# Reading a nanobody interface on arsenate reductase

Our target is ArsC, an arsenate reductase from a Blastocatellia bacterium.

Target sequence: MMKTILFACVENACRSPMAEAWARYLGGERVSAWSAGSHPSAEVNPQARLVMRERGIELADATPKRFEALPELTWDVVVTMGCGDECPWIPARRHVAWGIPDPKGQSLEVFRQVRGEIERRARELLKTLDST

Starting nanobody: QVQLQESGGGLVQPGGSLRLSCAASGLSISDYVMSWYRQAPGKERELVATTKSDGDDPQYADSVKGRFTISRDNAKNTVSLQMNSLKPEDTAVYYCNLLYYSDEKLYDYWGQGTQVTVSS

Computed backbone of the complex, before any changes:
């Protein structure tokens, strides 16, 4: 019934926290969304928090974390977001790669564009989970 | 110093209406995201409504859509929450929030809160 999704990037500070939040918001009780990074930052990026608040979505206060801090779950989907070879292989029924550019160090408008791209991809992903 | 002061709370019967107001001082709200949050006893604070600096496309929690309306008046430096068709589940302390971003830092400014009680 509930689908488990892991979003992975390098720092777990921009793209993957936004993706986790979008998946949770759009999926509700149908989705258990998580995120982690291969080299996590100390905190979620302030610009990511701001642009998500603009859409009425509160980012989790969870500290960016390494993959070893994740619960031992069987993952339905693992989505990688620009970590290439730096992300460990994590067993999942399905692996997806999103080629979304890293907005870190860029303008708020770039963060808004990345937010929108993540929303679009999360909507499509959730549709595929409903059909499986 | 930035200060937010909420007003307009009170006791109201189910089905009634209240209008909350948040007056800001210490900076102009015109460039910032303004929000209303609420916290019921024993529960975590939840985001109720958010408006961007331009006022377009306000966002609402599903539980209040169609009943609550956020608005801002940049000239008066205020943000308001019109609450219609109130239910006992809306009972909470309501907080005004300003999300300030400057010099790559993000700050939340909070008001002291105003109590809304919906009871017959």
């Amino acid at each position: 019934m509930m689908k488990t999704i892991l979003f992975a990037c390098v720092e777990n500070a921009c793209r993957s926290p936004m993706a986790e939040a979008w998946a949770r918001y759009l999926g509700g009780e149908r989705v258990s969304a998580w995120s982690a990074g291969s080299h996590p930052s100390a905190e979620v990026n302030p610009q990511a928090r701001l642009v998500m608040r603009e859409r009425g979505i509160e980012l989790a206060d969870a500290t960016p974390k390494r993959f070893e801090a994740l619960p031992e779950l069987t993952w339905d989907v693992v989505v990688t977001m620009g970590c290439g070879d730096e992300c460990p292989w994590i067993p999942a029924r399905r692996h997806v790669a999103w080629g979304i550019p890293d907005p870190k160090g860029q303008s708020l408008e770039v963060f808004r564009q990345v937010r929108g791209e993540i929303e679009r991809r999360a909507r499509e992903l959730l549709k595929t989970l409903d059909s499986t | 110093q930035v200060q937010l002061q909420e007003s307009g709370g009170g006791l109201v019967q189910p089905g009634g209406s209240l209008r909350l107001s948040c007056a800001a001082s210490g900076l102009s709200i015109s460039d910032y995201v303004m929000s209303w949050y609420r916290q019921a006893p024993g529960k975590e604070r939840e985001l109720v409504a958010t408006t961007k600096s331009d006022g377009d496309d306000p966002q609402y929690a599903d539980s209040v859509k169609g009943r609550f309306t956020i608005s801002r008046d940049n000239a008066k430096n205020t943000v308001s929450l019109q609450m219609n068709s109130l239910k006992p589940e809306d009972t909470a302390v309501y907080y005004c929030n300003l999300l300030y971003y400057s010099d790559e830092k993000l700050y939340d400014y909070w008001g002291q809160g105003t109590q809304v009680t919906v009871s017959s």

The site centers on a helical stretch of the target, Pro46 to Arg55, and the following loop. Numbering is sequential along each chain. Every structure and outcome here is a computed prediction, with no laboratory measurement behind it. Each variant is built on, and compared with, the best design so far, called the template.

## 1. Y101Q

Does Y101Q leave binding better or worse?

Prediction: Far worse.

Binder Tyr101, in CDR3, lies against target Pro46, Gln47 and Leu50. With glutamine, no reliable pose emerges, suggesting this largely nonpolar patch needs the broad ring.

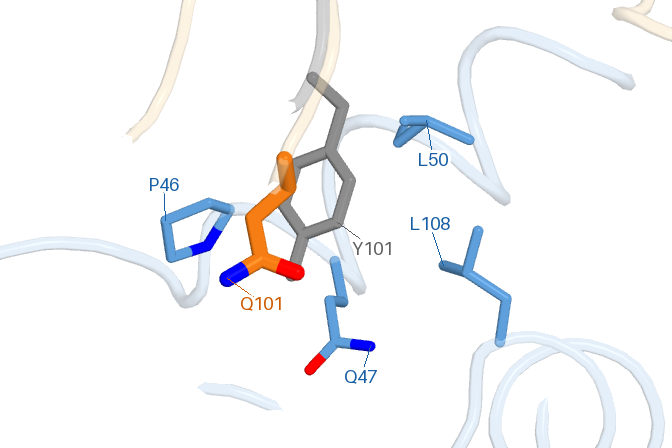
Y101Q beside target Pro46, Gln47, Leu50 and Leu108, with the old side chain gray, the new orange and the target blue. These views use one predicted model apiece and draw its polar contacts as dashes; the description keeps to bonds found in a majority of the models.

## 2. K52L+S53P

In what direction, if any, does K52L+S53P move binding?

Prediction: Upward, giving a new template.

In CDR2, Lys52 touches target Glu54 but sits near the positive target Arg55. Leucine keeps the contact without the like charge. Binder residue 53 has no steady contact either way. Relieved repulsion is plausible, though proline may also help by stiffening the loop.

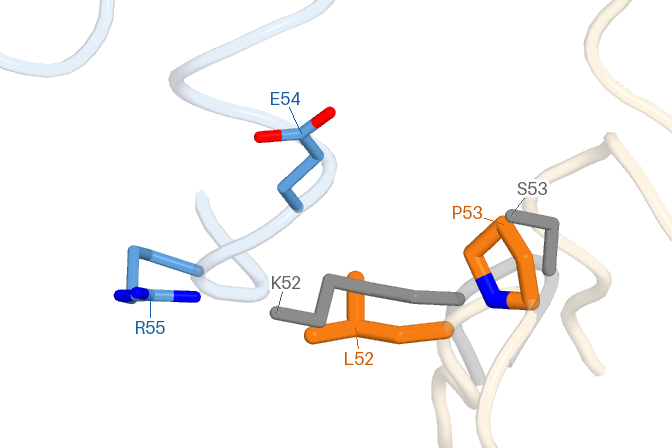
K52L+S53P with target Glu54 and Arg55.

## 3. L106I

Does L106I retain, exceed or fall short of the template's binding?

Prediction: It falls far short.

CDR3's Leu106 rests on target Arg49 and Leu50. Isoleucine keeps Leu50 but trades Arg49 for Pro46. Both are equally large and greasy, so the branch position probably matters.

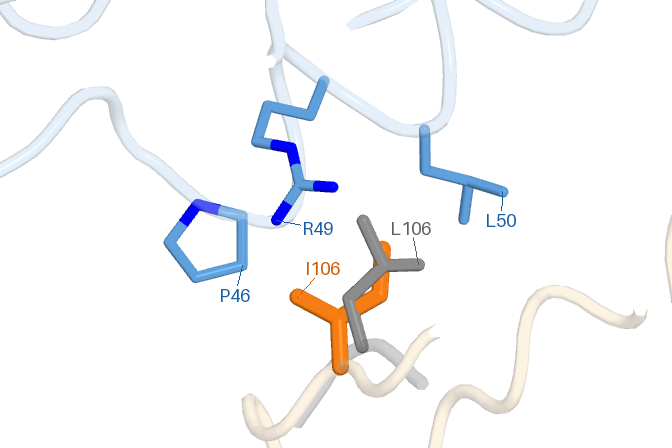
L106I with target Pro46, Arg49 and Leu50.

## 4. E104G

How does E104G fare?

Prediction: About equally, so the template stands.

Glutamate and glycine alike only graze target Pro46, so this CDR3 side chain apparently contributes little.

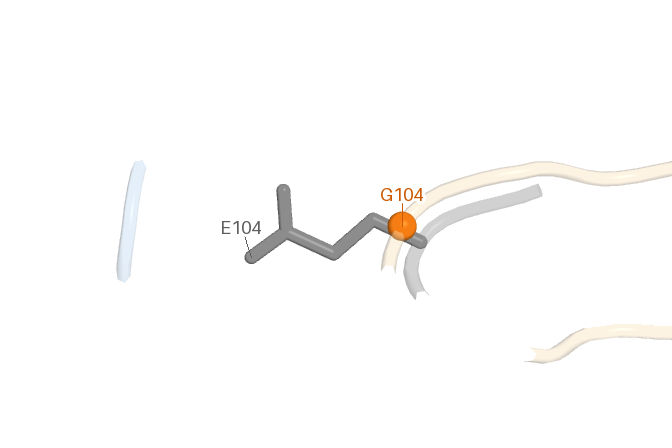
A close-up of E104G.

## 5. L99V+L106Q

Is binding better or worse with L99V+L106Q?

Prediction: Much worse.

These CDR3 leucines together cover target Arg49, Leu50 and Arg53. Shortening one and making the other polar leaves no trustworthy pose. Lost nonpolar contact is a likely cause, but we cannot apportion it.

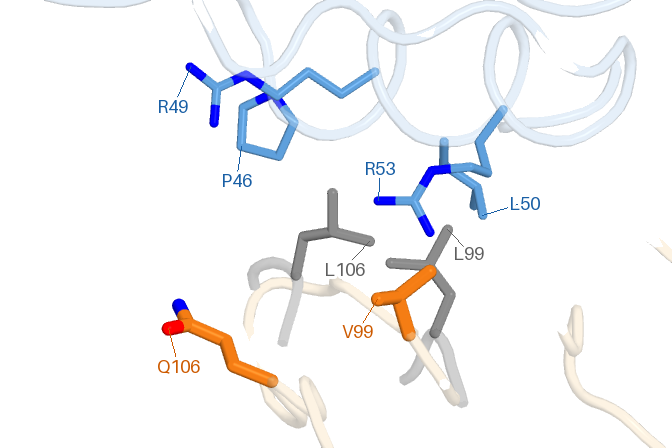
L99V+L106Q on the template's pose, with target Pro46, Arg49, Leu50 and Arg53.

## 6. L52D+Y101L

Which way does L52D+Y101L move binding?

Prediction: Downward.

Aspartate loses Leu52's contact with target Glu54, perhaps repelled by its charge. Where binder Tyr101 meets target Gln47, Leu50 and Leu108, leucine merely brushes Pro46 and Gln47. Either loss could matter.

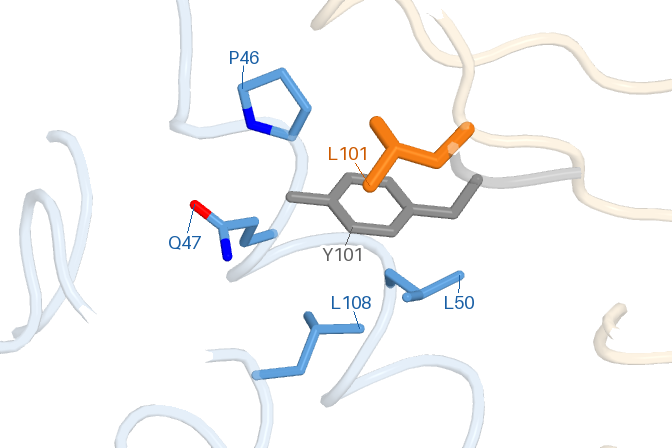
Y101L with target Pro46, Gln47, Leu50 and Leu108.

## 7. N97E+L99I

Does N97E+L99I match, exceed or trail the template?

Prediction: It trails by a wide margin.

In CDR3, Asn97's hydrogen bond to target Arg53 becomes a salt bridge, while binder Asp108 loses its own bridge to that arginine. Binder residues 99 and 101 both lose target Leu50. Despite new packing on target Pro46 and Glu58, uncovering Leu50 may be costly.

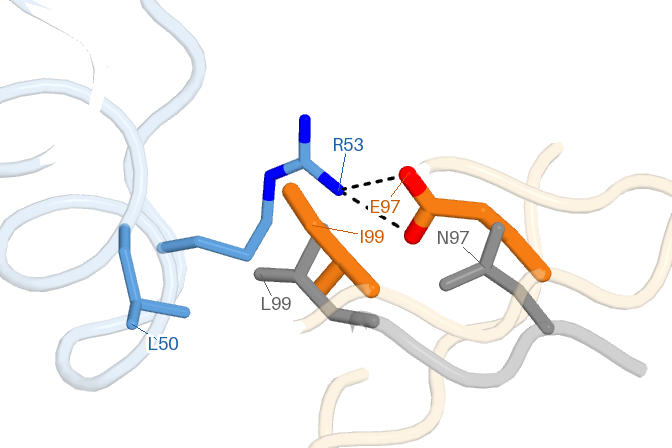
N97E+L99I with target Leu50 and Arg53.

## 8. L52F

How does L52F compare?

Prediction: It fares far worse.

The binder adopts a different pose, with Phe52 against target Pro101, Gln106 and Val110 instead of Glu54. The ring may be too bulky for the original site.

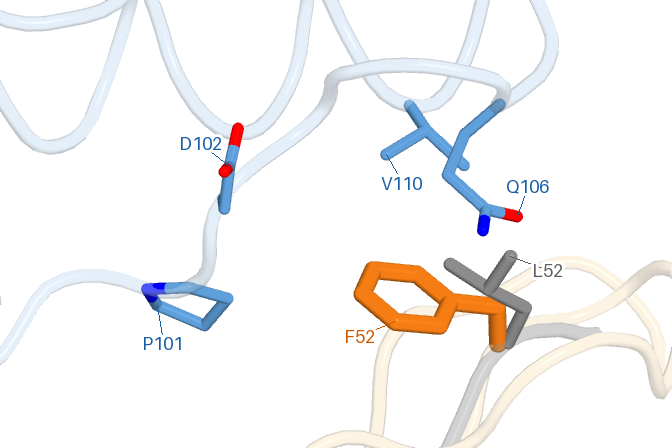
L52F with target Pro101, Asp102, Gln106 and Val110, the old binder laid onto the variant's pose.

## 9. N97F

Does N97F bind better or worse?

Prediction: Much worse.

Phenylalanine cannot replace Asn97's hydrogen bond to target Arg53, and the model finds no dependable pose. Lost polarity and added bulk could both contribute.

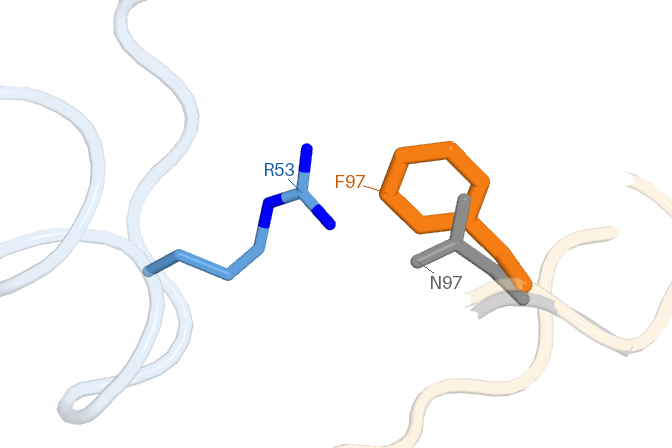
N97F on the template's pose, with target Arg53.

## 10. M34V

Where does M34V take binding?

Prediction: Sharply upward, and it becomes the template.

Neither side chain at this CDR1 position steadily touches the target. Yet binder Ser35 gains a hydrogen bond to target Arg53, binder Thr50 packs against that arginine, and binder Tyr37 packs against target Glu58. Position 34 usually points into the nanobody core, so valine may reposition its neighbors. Two contacts disappear, apparently affordably: binder Leu106 with target Leu50, and binder Asp108's bridge to target Arg53.

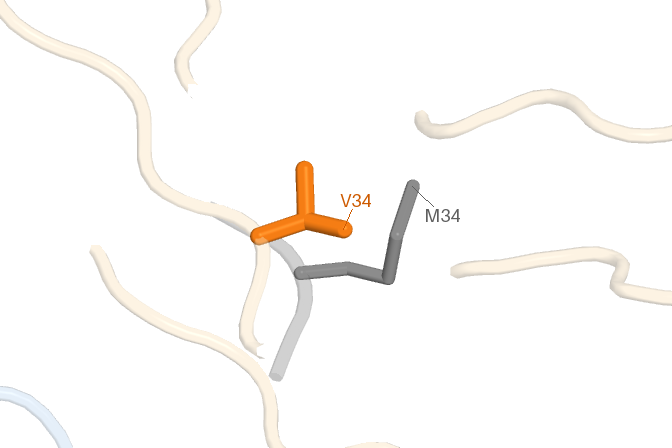
A close-up of M34V.

## 11. V33W

Does V33W keep, surpass or fall below the template's binding?

Prediction: It falls far below.

CDR1's Val33 sits against target Leu50. With tryptophan, the pose becomes uncertain, probably because the large ring crowds the helix.

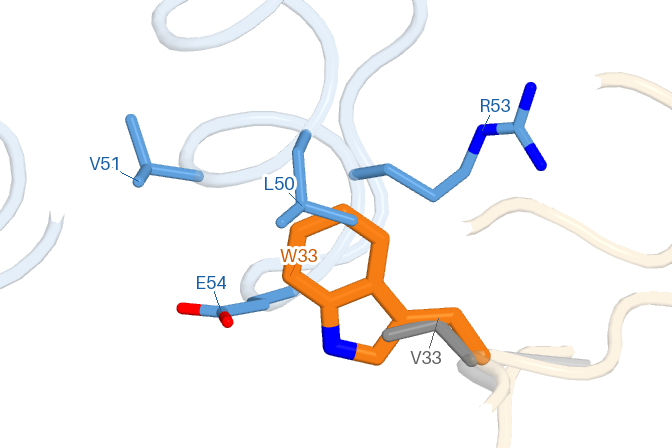
V33W on the template's pose, with target Leu50, Val51, Arg53 and Glu54.

## 12. L52Y

How does L52Y do against the target?

Prediction: It fares much worse.

Tyrosine keeps target Glu54 and adds a hydrogen bond to target Arg55, but the pose shifts. Binder Ser35 loses its bond to target Arg53, and binder Tyr37 loses its bond to target Glu58 and its packing on Arg53. New contacts, including Tyr37's bond to the Arg53 backbone, apparently cannot compensate. As with phenylalanine, bulk is the suspect.

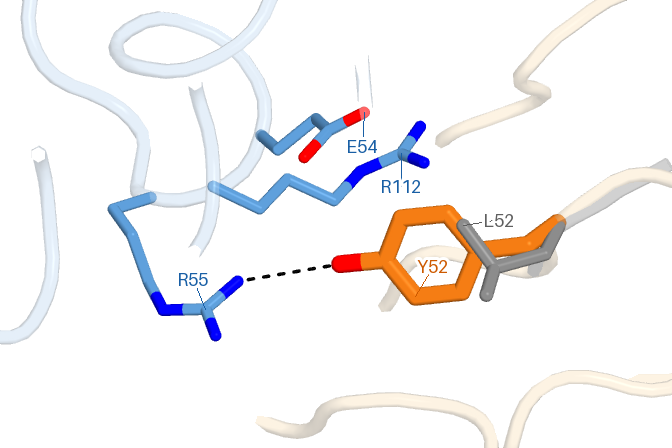
L52Y with target Glu54, Arg55 and Arg112, the old binder laid onto the variant's pose.

## 13. S35P+Y100F

Does S35P+Y100F improve or weaken binding?

Prediction: It weakens binding greatly.

Binder Ser35 hydrogen-bonds to target Arg53, while CDR3's Tyr100 only skims target Leu50. The variant yields no convincing pose. Proline removes the bonding hydroxyl and can distort a strand, but neither mutation is tested alone.

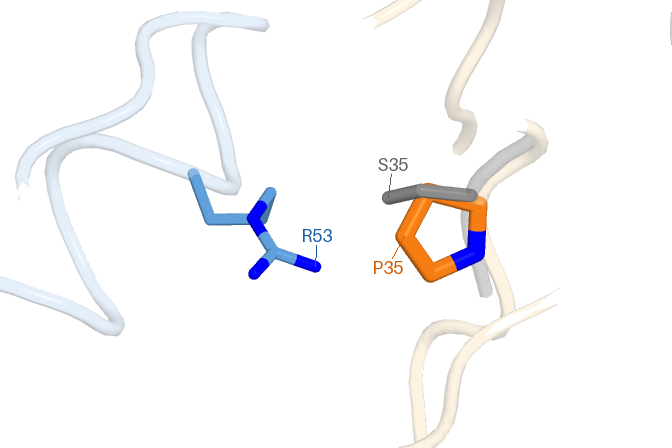
S35P on the template's pose, with target Arg53.

## 14. D57P

In what direction does D57P send binding?

Prediction: Downward.

This CDR2 position makes no steady contact before or after, but binder Thr50 loses its packing on target Arg53. Proline may reshape the loop, though the contacts leave the cause unclear.

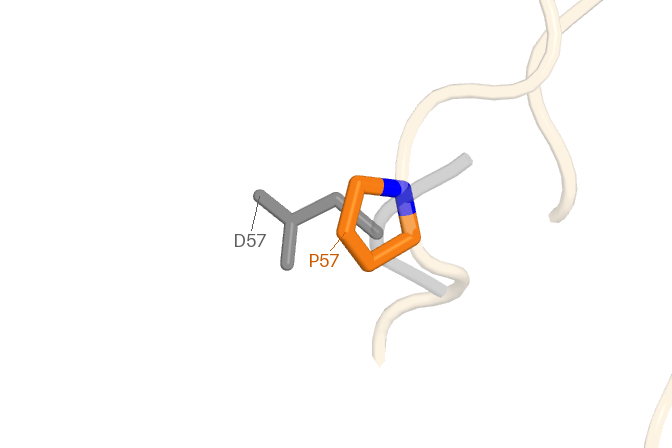
A close-up of D57P.

## 15. L99N

Does L99N retain, exceed or fall short of the template's binding?

Prediction: It falls well short, by a large margin.

Binder Leu99 spans target Leu50 and Arg53. Asparagine is similar in shape but polar, and no pose holds with confidence, suggesting this spot needs a hydrophobic partner.

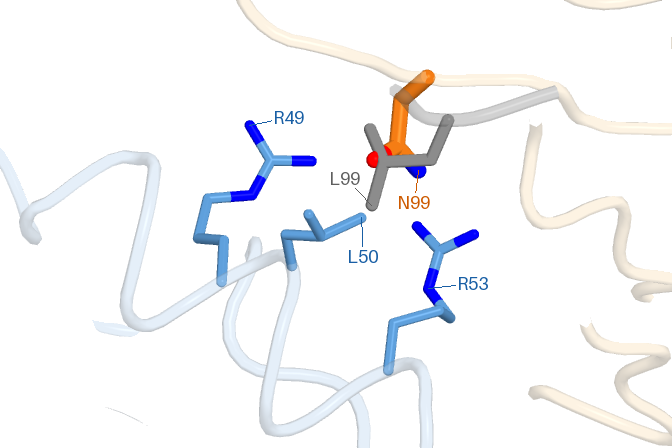
L99N on the template's pose, with target Arg49, Leu50 and Arg53.

## What this target wants

The best design carries M34V+K52L+S53P and is predicted to bind far better than the start, with a confidently modelled interface.

Final nanobody: QVQLQESGGGLVQPGGSLRLSCAASGLSISDYVVSWYRQAPGKERELVATTLPDGDDPQYADSVKGRFTISRDNAKNTVSLQMNSLKPEDTAVYYCNLLYYSDEKLYDYWGQGTQVTVSS

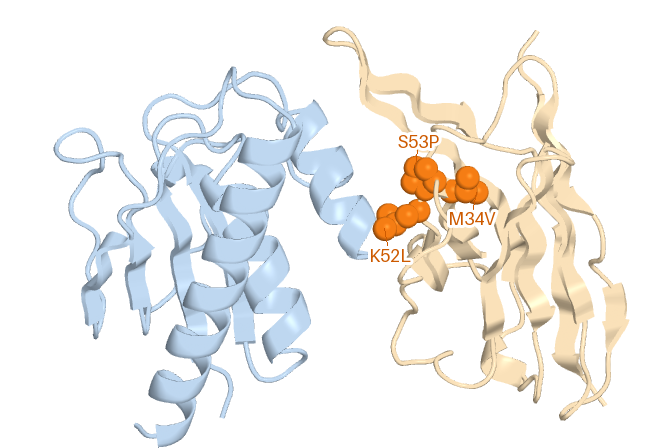
The final complex, with the target pale blue, the binder pale orange and mutated side chains as orange spheres.

The predictions favor surrounding target Arg53 with hydrogen bonds from binder Ser35, Tyr37 and Asn97, and packing from binder Leu47, Thr50 and Leu99. Tyr37 also bonds to target Glu58, and binder Asp108 pairs with target Arg49.

Over target Pro46, Arg49 and Leu50, they favor closely fitted, largely nonpolar binder side chains: a small valine at 33, leucines at 99 and 106, and tyrosine at 101. Beside target Glu54 and Arg55, they favor a neutral, medium-sized leucine at binder 52, alongside Pro53. Behind the interface, they favor valine at 34.

They disfavor large rings at binder 33, 52 and 97, polar amides at 99 and 101, isoleucine at 106 and proline at 57. In these models, a new salt bridge or hydrogen bond does not make up for disturbing the fit around target Leu50 and Arg53.